Substitutions in a minibinder against a glutaredoxin-like domain

A tyrosine on a surface loop marks this site on the glutaredoxin-like domain (DUF836) from Pseudomonadota. A valine and a leucine add hydrophobic surface nearby, with charged side chains on the flanks. The binder is a helical protein of 70 residues. All structures and binding effects here are computed, not measured, and may be mistaken.

Target: MLNLTLYTRLDCHLCEDMQQALMPLQTEYGFSLHIVDIDADDHLRVLYNERIPLLMAGEQEICSYVLNETMLRNFLSK

Starting binder: NPSEDAARAFIEYVLNRGSPEQYARVVDELIARGLITPDASDEEVMRGSIEMYEEMSREELRRFMRRVLQ

Computed backbone of the complex, before any changes:
């Protein structure tokens, strides 16, 4: 089972849009999605403040700001 | 093609969820780079965006997307 992390922030329209776009893909592929609020951790806030929403697989960035569905599908098919 | 995929995702997002002002910022950048003319169709904007994405570094793309979406 693949584990993806979505770094988010409260009151973030782009974050809500990415989460919503991820729901059908999660249903289709069955990956685990961990949602992390960067404001709960000073280290994460420093690292990712200007990159939210950020979708990661481990240390590899899949996309930021806007879901790249084709990129994610290609990643999941490997 | 990763650059084409990224450009399509971004432009489609701006068209479907964005504002006319955000789309205008994309158009302005492409005109400034000589990739389209002011009378470009949406299809020409998409192709110009793909070309721009192929030329930009990851950091340049991040800054561009942030400028458009702000």
């Amino acid at each position: 089972m693949l584990n993806l992390t979505l770094y988010t922030r409260l009151d973030c329209h782009l974050c809500e849009d990415m989460q919503q776009a991820l729901m059908p893909l999660q249903t289709e592929y069955g990956f685990s999605l961990h949602i992390v609020d960067i404001d709960a951790d000073d280290h994460l806030r420093v690292l990712y403040n200007e990159r939210i929403p950020l979708l990661m697989a481990g240390e590899q960035e899949i996309c930021s700001y806007v879901l790249n569905e084709t990129m994610l599908r290609n990643f999941l098919s490997k | 093609n990763p650059s084409e995929d990224a450009a399509r995702a971004f432009i489609e997002y701006v068209l479907n969820r964005g504002s006319p002002e955000q789309y205008a910022r994309v158009v302005d950048e492409l005109i400034a780079r000589g990739l389209i003319t002011p009378d470009a169709s949406d299809e020409e904007v998409m192709r110009g965006s793909i070309e721009m994405y192929e030329e930009m570094s990851r950091e340049e793309l991040r800054r561009f997307m942030r400028r458009v979406l702000q």

The chains share many residue numbers, so target residues are always marked as such, and the rest are the binder's. On helix 1, D5, A9 and F10 rest on target T70, N68 and V66 respectively. Y13 lies against target L14, D17 and V66 and hydrogen-bonds to that aspartate, which also pairs with R17. On helix 4, R62 and M65 meet the loop tyrosine, target Y65, while R66 pairs with target E50 and L69 touches target L14. Each mutant is made from and compared with the baseline, the best design so far.

1. R66L/L69T on the target: probable impairment, and a large one. The mutant has no reliable modelled placement. Leucine cannot keep the salt bridge from R66 to target E50, and threonine offers target L14 less hydrophobic surface than L69 does. Either loss could be responsible, and the starting design remains the baseline.

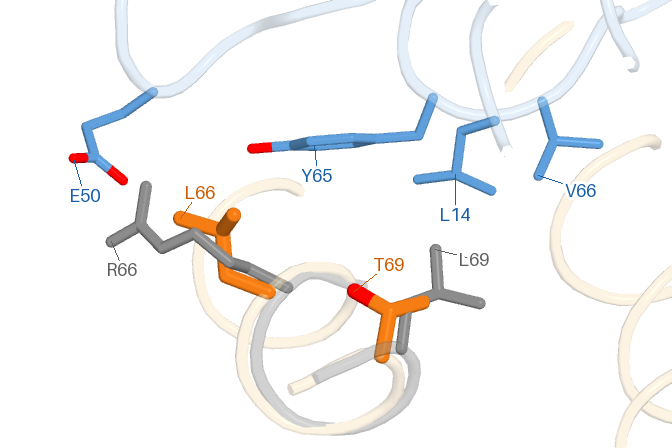
R66L/L69T overlaid on the baseline pose near target L14, E50, Y65 and V66, with old side chains gray, new ones orange and target residues blue. Each close-up shows one of several predicted models, with close polar atoms joined by dashes; the text goes by what most predictions agree on, which may be fewer bonds.

2. Were the binder to take on E54K/R62L, the predicted result would be a large loss of binding. No convincing complex emerges. R62 lies against target R51 and Y65 and pairs with target E61, so leucine gives up a salt bridge but also removes a positive charge beside target R51. E54, on helix 3, has no lasting target contact, though reversing its charge might disturb the binder itself. The two effects cannot be separated, and neither substitution is kept.

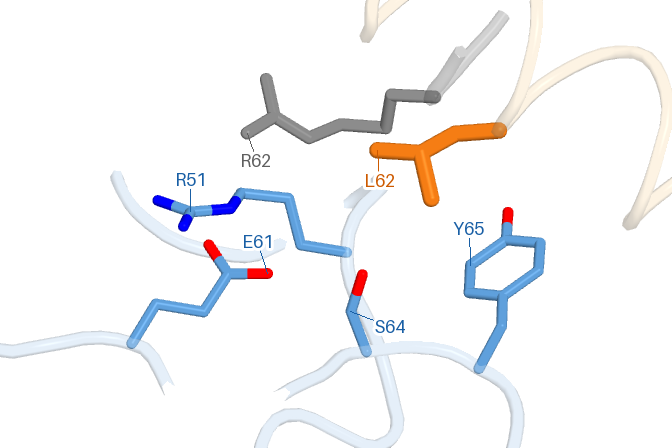
R62L with target R51, E61, S64 and Y65.

3. Binding-wise, the D5E/M65F mutant is predicted to be severely impaired. Its position on the target is uncertain. Both substitutions enlarge a side chain already in contact, D5 with target T70 and M65 with target Y65. Crowding is one possible cause, since a rigid phenyl ring adapts to its neighbours less readily than methionine. The baseline stands.

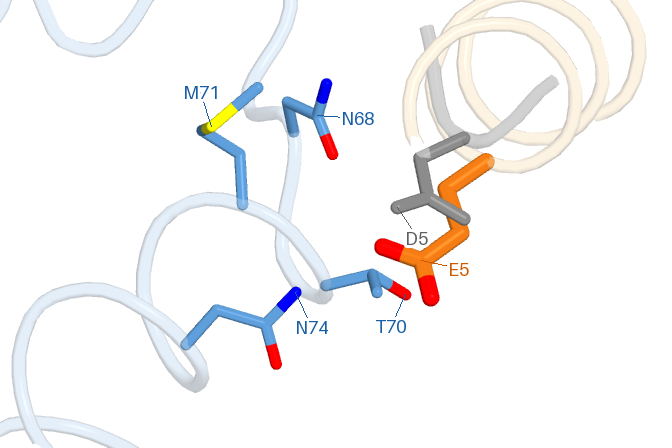
D5E overlaid on the baseline pose near target N68, T70 and M71.

4. D5S/S19T on the target: probable improvement. Serine keeps the contact with target T70 and adds a hydrogen bond to target N68, suggesting that a small, neutral hydroxyl suits this polar edge. On helix 4, R66 gains hydrogen bonds to target Y65 and the backbone of target E50. Loop position 19 has no persistent contact before or after. The contacts point toward S5, but it is not tested alone, and both substitutions enter the baseline.

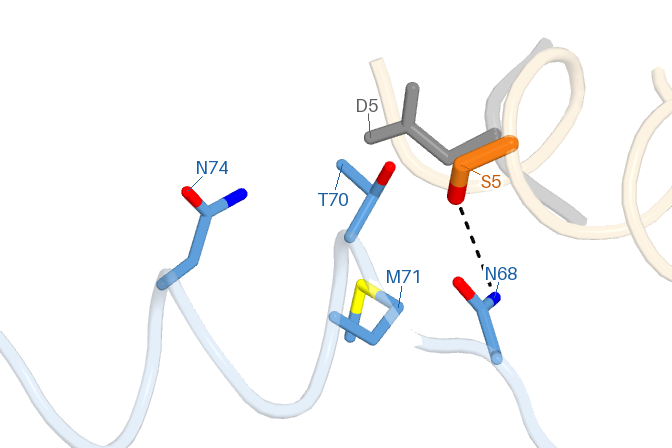
D5S with target N68, T70 and M71.

5. With R17A/R66K, the predicted result is a large loss of binding. The binder finds no dependable pose. Alanine removes the salt bridge to target D17. Lysine keeps the charge at 66, but its single amino group may not reproduce the way arginine engages both target E50 and Y65. Both arginines stay, their separate contributions unresolved.

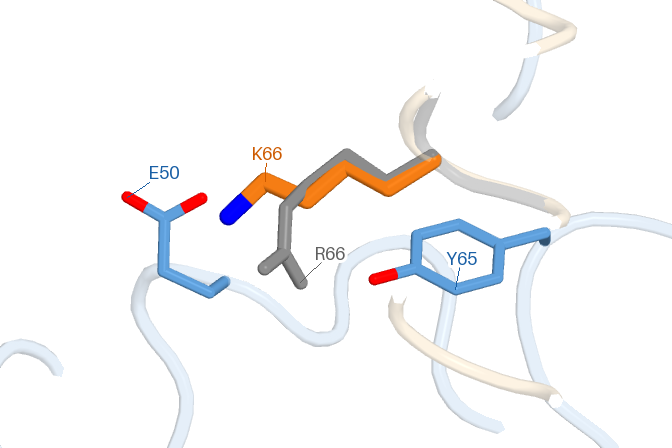
R66K overlaid on the baseline pose near target E50 and Y65.

6. Binding-wise, the S5D/A6E/R17K/R62L mutant is expected to be far weaker. It cannot be placed with confidence. S5D removes the hydroxyl that bonds to target N68, and A6E adds another acid where alanine only grazes that residue. R17K shortens the partner of target D17, while R62L again gives up the pairing with target E61. No single cause stands out, and the set is dropped.

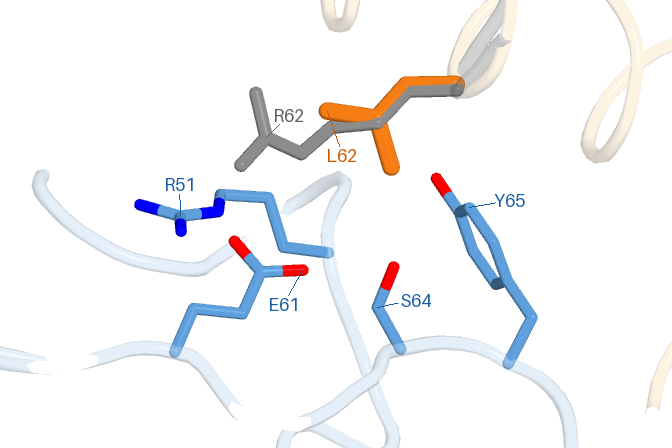
R62L overlaid on the baseline pose near target R51, E61, S64 and Y65.

7. S5E/Y13L/R62G/L69D on the target: probable severe impairment. No trustworthy arrangement is found. Y13L removes both the ring lying on target L14 and V66 and the hydroxyl bonded to target D17, while L69D puts a charge against target L14. Glycine strips away the side chain that meets target Y65 at position 62 and may loosen helix 4, and S5E replaces the serine bonded to target N68. Any of these could hurt, and none is carried forward.

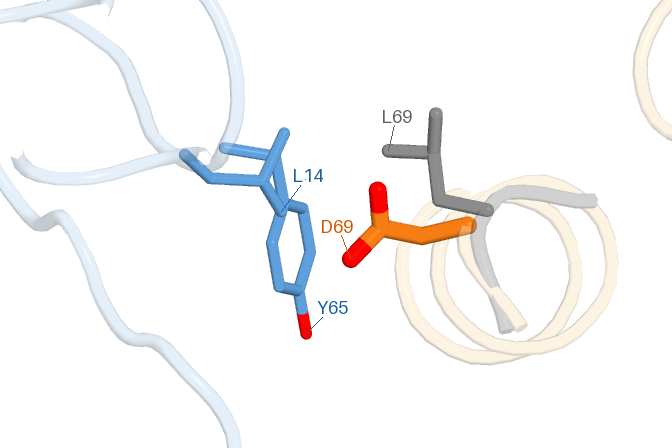
L69D overlaid on the baseline pose near target L14 and Y65.

8. Were the binder to take on R17Q/M65K, a large loss of binding would be expected. The modelled docking is unreliable. Glutamine can hydrogen-bond but cannot form the salt bridge to target D17, and lysine brings a charge to where methionine lies on the ring of target Y65. Each is plausibly a poorer match, and the baseline is unchanged.

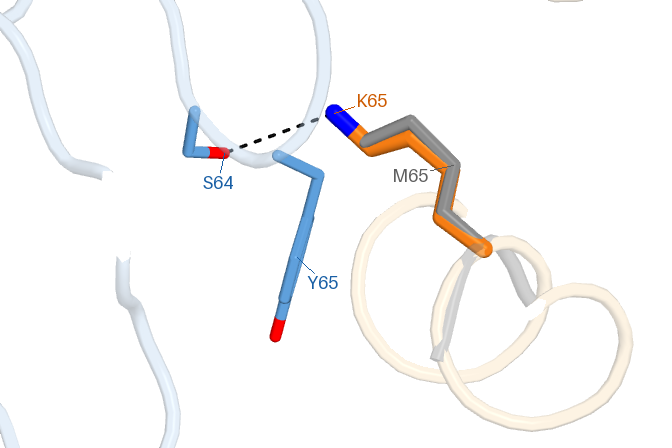
M65K with target S64 and Y65.

9. Binding-wise, the A6Q/A9F/Y13H/L69V mutant is predicted to be much worse. It settles into no clear binding mode. A6 skims target N68 and A9 skims the target loop from V66 to N68, so larger residues may hold helix 1 away from the surface. Meanwhile, histidine has less reach than Y13 toward target D17, and valine less than L69 toward target L14. All four are discarded without an individual verdict.

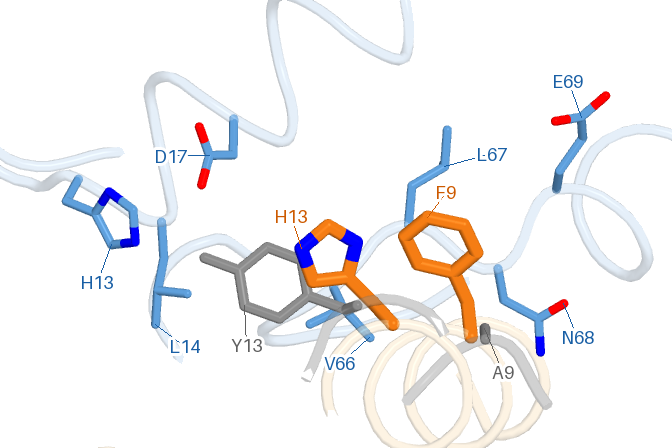
A9F/Y13H overlaid on the baseline pose near target L14, D17, V66, L67 and N68.

10. P2E/A6E/I31V/R62L on the target: probable improvement. L62 still lies against target R51 and Y65, giving up the salt bridge to target E61 but relieving the like-charge encounter with target R51. L69 now reaches target Y65 as well. Elsewhere, E2 loses proline's faint contact with target N68 and M71, E6 brushes target N68 as alanine did, and position 31 on helix 2 remains out of contact. All four join the baseline. R62L also appears in mutants 2 and 6, so their poor showing presumably depends on the accompanying substitutions or the background.

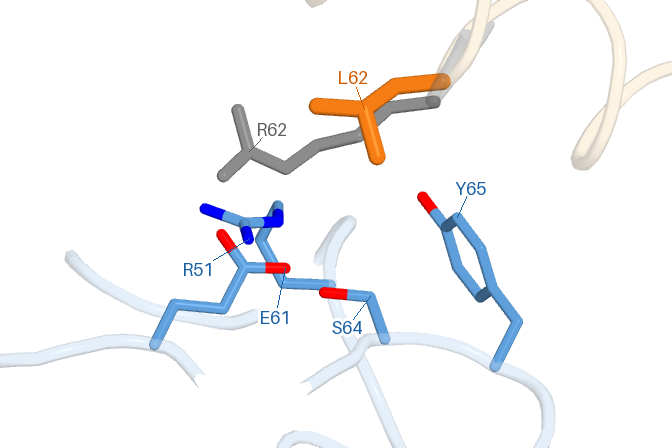
R62L with target R51, E61, S64 and Y65.

11. With L69I, the predicted result is a loss of binding. Isoleucine keeps the contact with target L14 but loses the one with target Y65. The two side chains are equally large and similarly hydrophobic, which points to shape: leucine branches farther from the backbone and appears better able to span both partners. L69 stays.

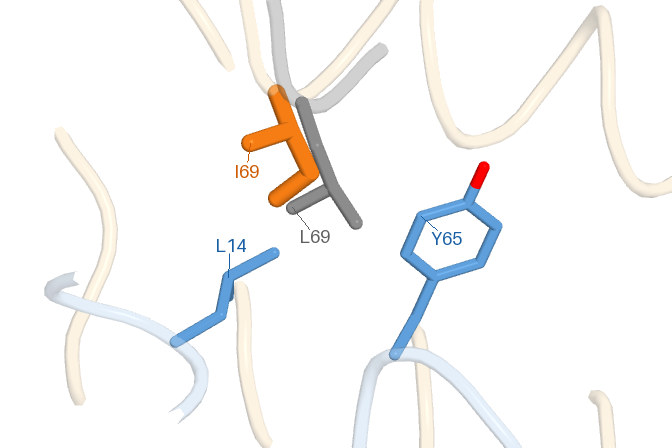
L69I with target L14 and Y65.

12. Binding-wise, the A9I/R58E/R66S/L69F mutant is predicted to be heavily impaired. The larger hydrophobic residues add contacts, with both I9 and F69 reaching target V66. However, S5 comes away from target N68 and T70, and F10 from target V66, as though the added bulk displaces helix 1. R58E loses a salt bridge to target E61, along with an unfavorable approach to target R51. S66 only grazes target E50 and Y65, both of which arginine bonds to. The new packing apparently fails to repay these losses, and the baseline holds.

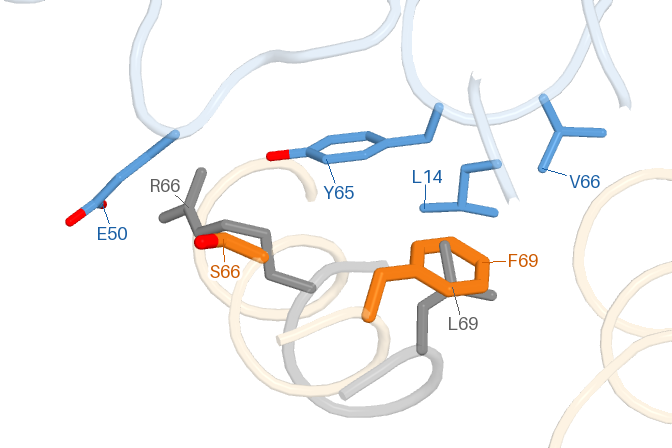
R66S/L69F with target L14, E50, Y65 and V66.

13. E6D/A9F/L62R/R66K on the target: probable impairment, by a wide margin. The model gives no credible complex. Phenylalanine again fills the small position against target N68, lysine replaces the arginine serving target E50 and Y65, and L62R returns a positive charge to the vicinity of target R51. E6D alters only a glancing contact with target N68. The cost cannot be divided among them, and none is retained.

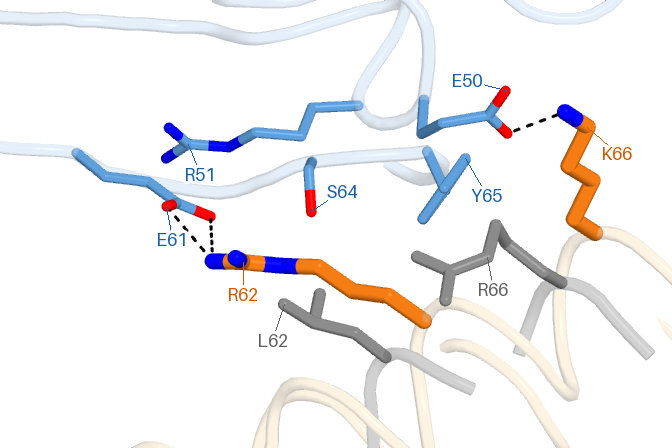
L62R/R66K with target E50, R51, E61 and Y65.

14. Were the binder to take on E6V/R17K/R58K/L69H, the computed result would be a steep loss of binding. Its orientation on the target is unresolved. The lysines preserve charge but may not match the reach of the arginines toward target D17 and E61. Histidine puts a polar ring between target L14 and Y65, and valine, a weak helix former, replaces the marginal contact at 6. These remain possibilities, and the baseline is kept.

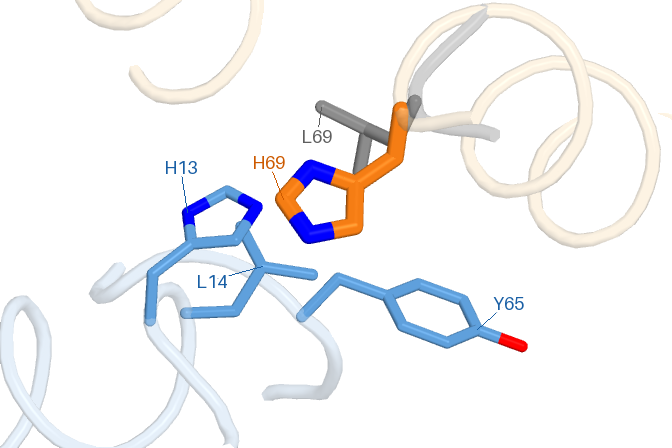
L69H overlaid on the baseline pose near target H13, L14 and Y65.

15. Binding-wise, the L62R mutant is predicted to be strongly impaired. Arginine regains the salt bridge to target E61 and still touches target Y65, but it sits close to the like charge of target R51, and L69 loses its contact with target Y65. This single reversal isolates position 62. In this background, neutral packing appears to be worth more than the salt bridge, so L62 stays.

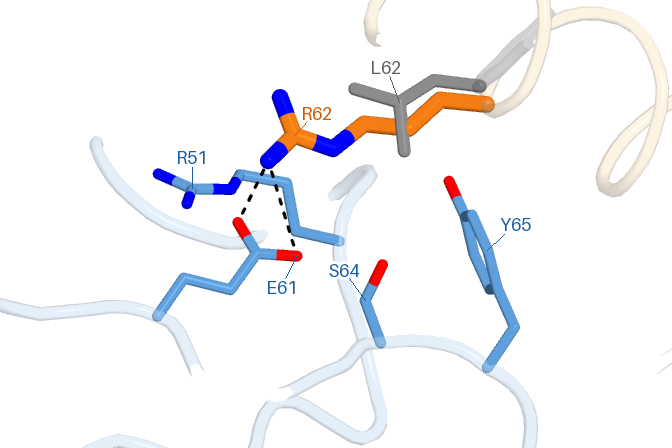
L62R with target R51, E61, S64 and Y65.

16. R17N/L62R on the target: probable impairment. Asparagine loses the salt bridge to target D17 and finds no lasting replacement. R62 lies against target R51 and Y65 and pairs with target E61, with the charge conflict restored. The predicted drop is smaller than for L62R alone, which the contacts do not readily explain, so this mutant cannot show that R17 is essential. Neither substitution is adopted.

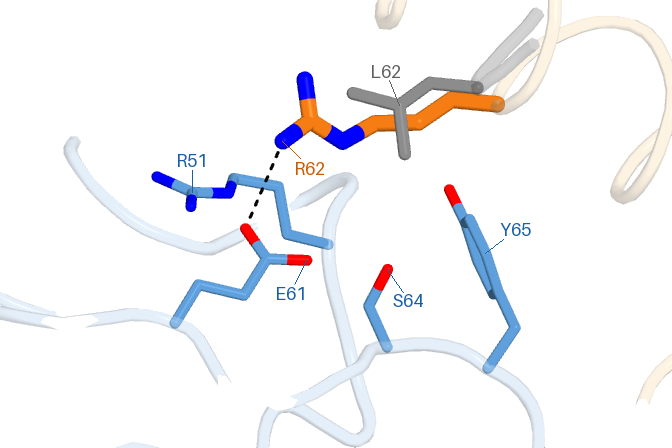
L62R with target R51, E61, S64 and Y65.

17. With L61R, the predicted result is an improvement in binding. Position 61 lies on helix 4 and makes no sustained target contact as either leucine or arginine, so the contacts do not account for the gain. An indirect effect on the binder's own structure or charge is possible. The substitution is kept.

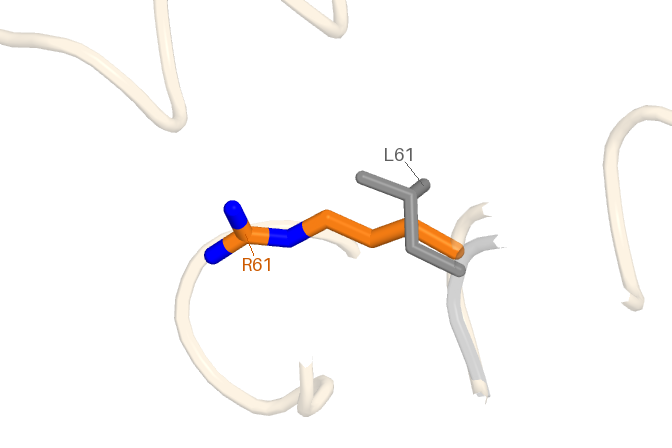
L61R, with no target residue near enough to draw.

The best design overall is mutant 17, which carries P2E/D5S/A6E/S19T/I31V/L61R/R62L. It is predicted to bind far better than the start, with a confidently modelled interface in which E2 also rests on target M71.

Final binder: NESESEARAFIEYVLNRGTPEQYARVVDELVARGLITPDASDEEVMRGSIEMYEEMSREERLRFMRRVLQ

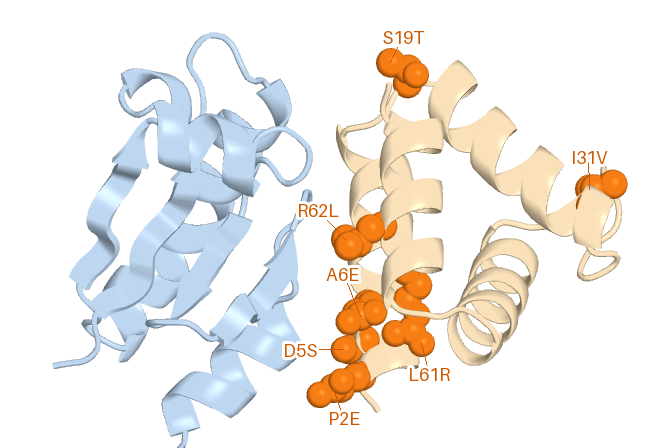
The final complex, with the target pale blue, the binder pale orange and side chains that differ from the start as orange spheres.

The predictions favor a binder that surrounds target Y65 with flexible or aliphatic hydrophobic side chains from helix 4: L62, M65 and L69. The firmest evidence is for leucine over arginine at 62, beside target R51, and leucine over isoleucine at 69, where it also reaches target L14. On helix 1, the favored design has a small hydroxyl at 5 for target N68 and T70, alanine at 9, and aromatics at 10 and 13 over target V66, with Y13 also bonding to target D17. Arginines at 17, 58 and 66 pair with target D17, E61 and E50 respectively. These helix 1 and salt-bridge preferences are less certain, since they come from combined substitutions or, for F10, from contacts alone. Arginine at 61 is favored without any direct contact.

The predictions argue against a positive charge at 62 and, more tentatively, against bulk at 9, polar residues at 65 or 69, and lysine as a stand-in for the interface arginines.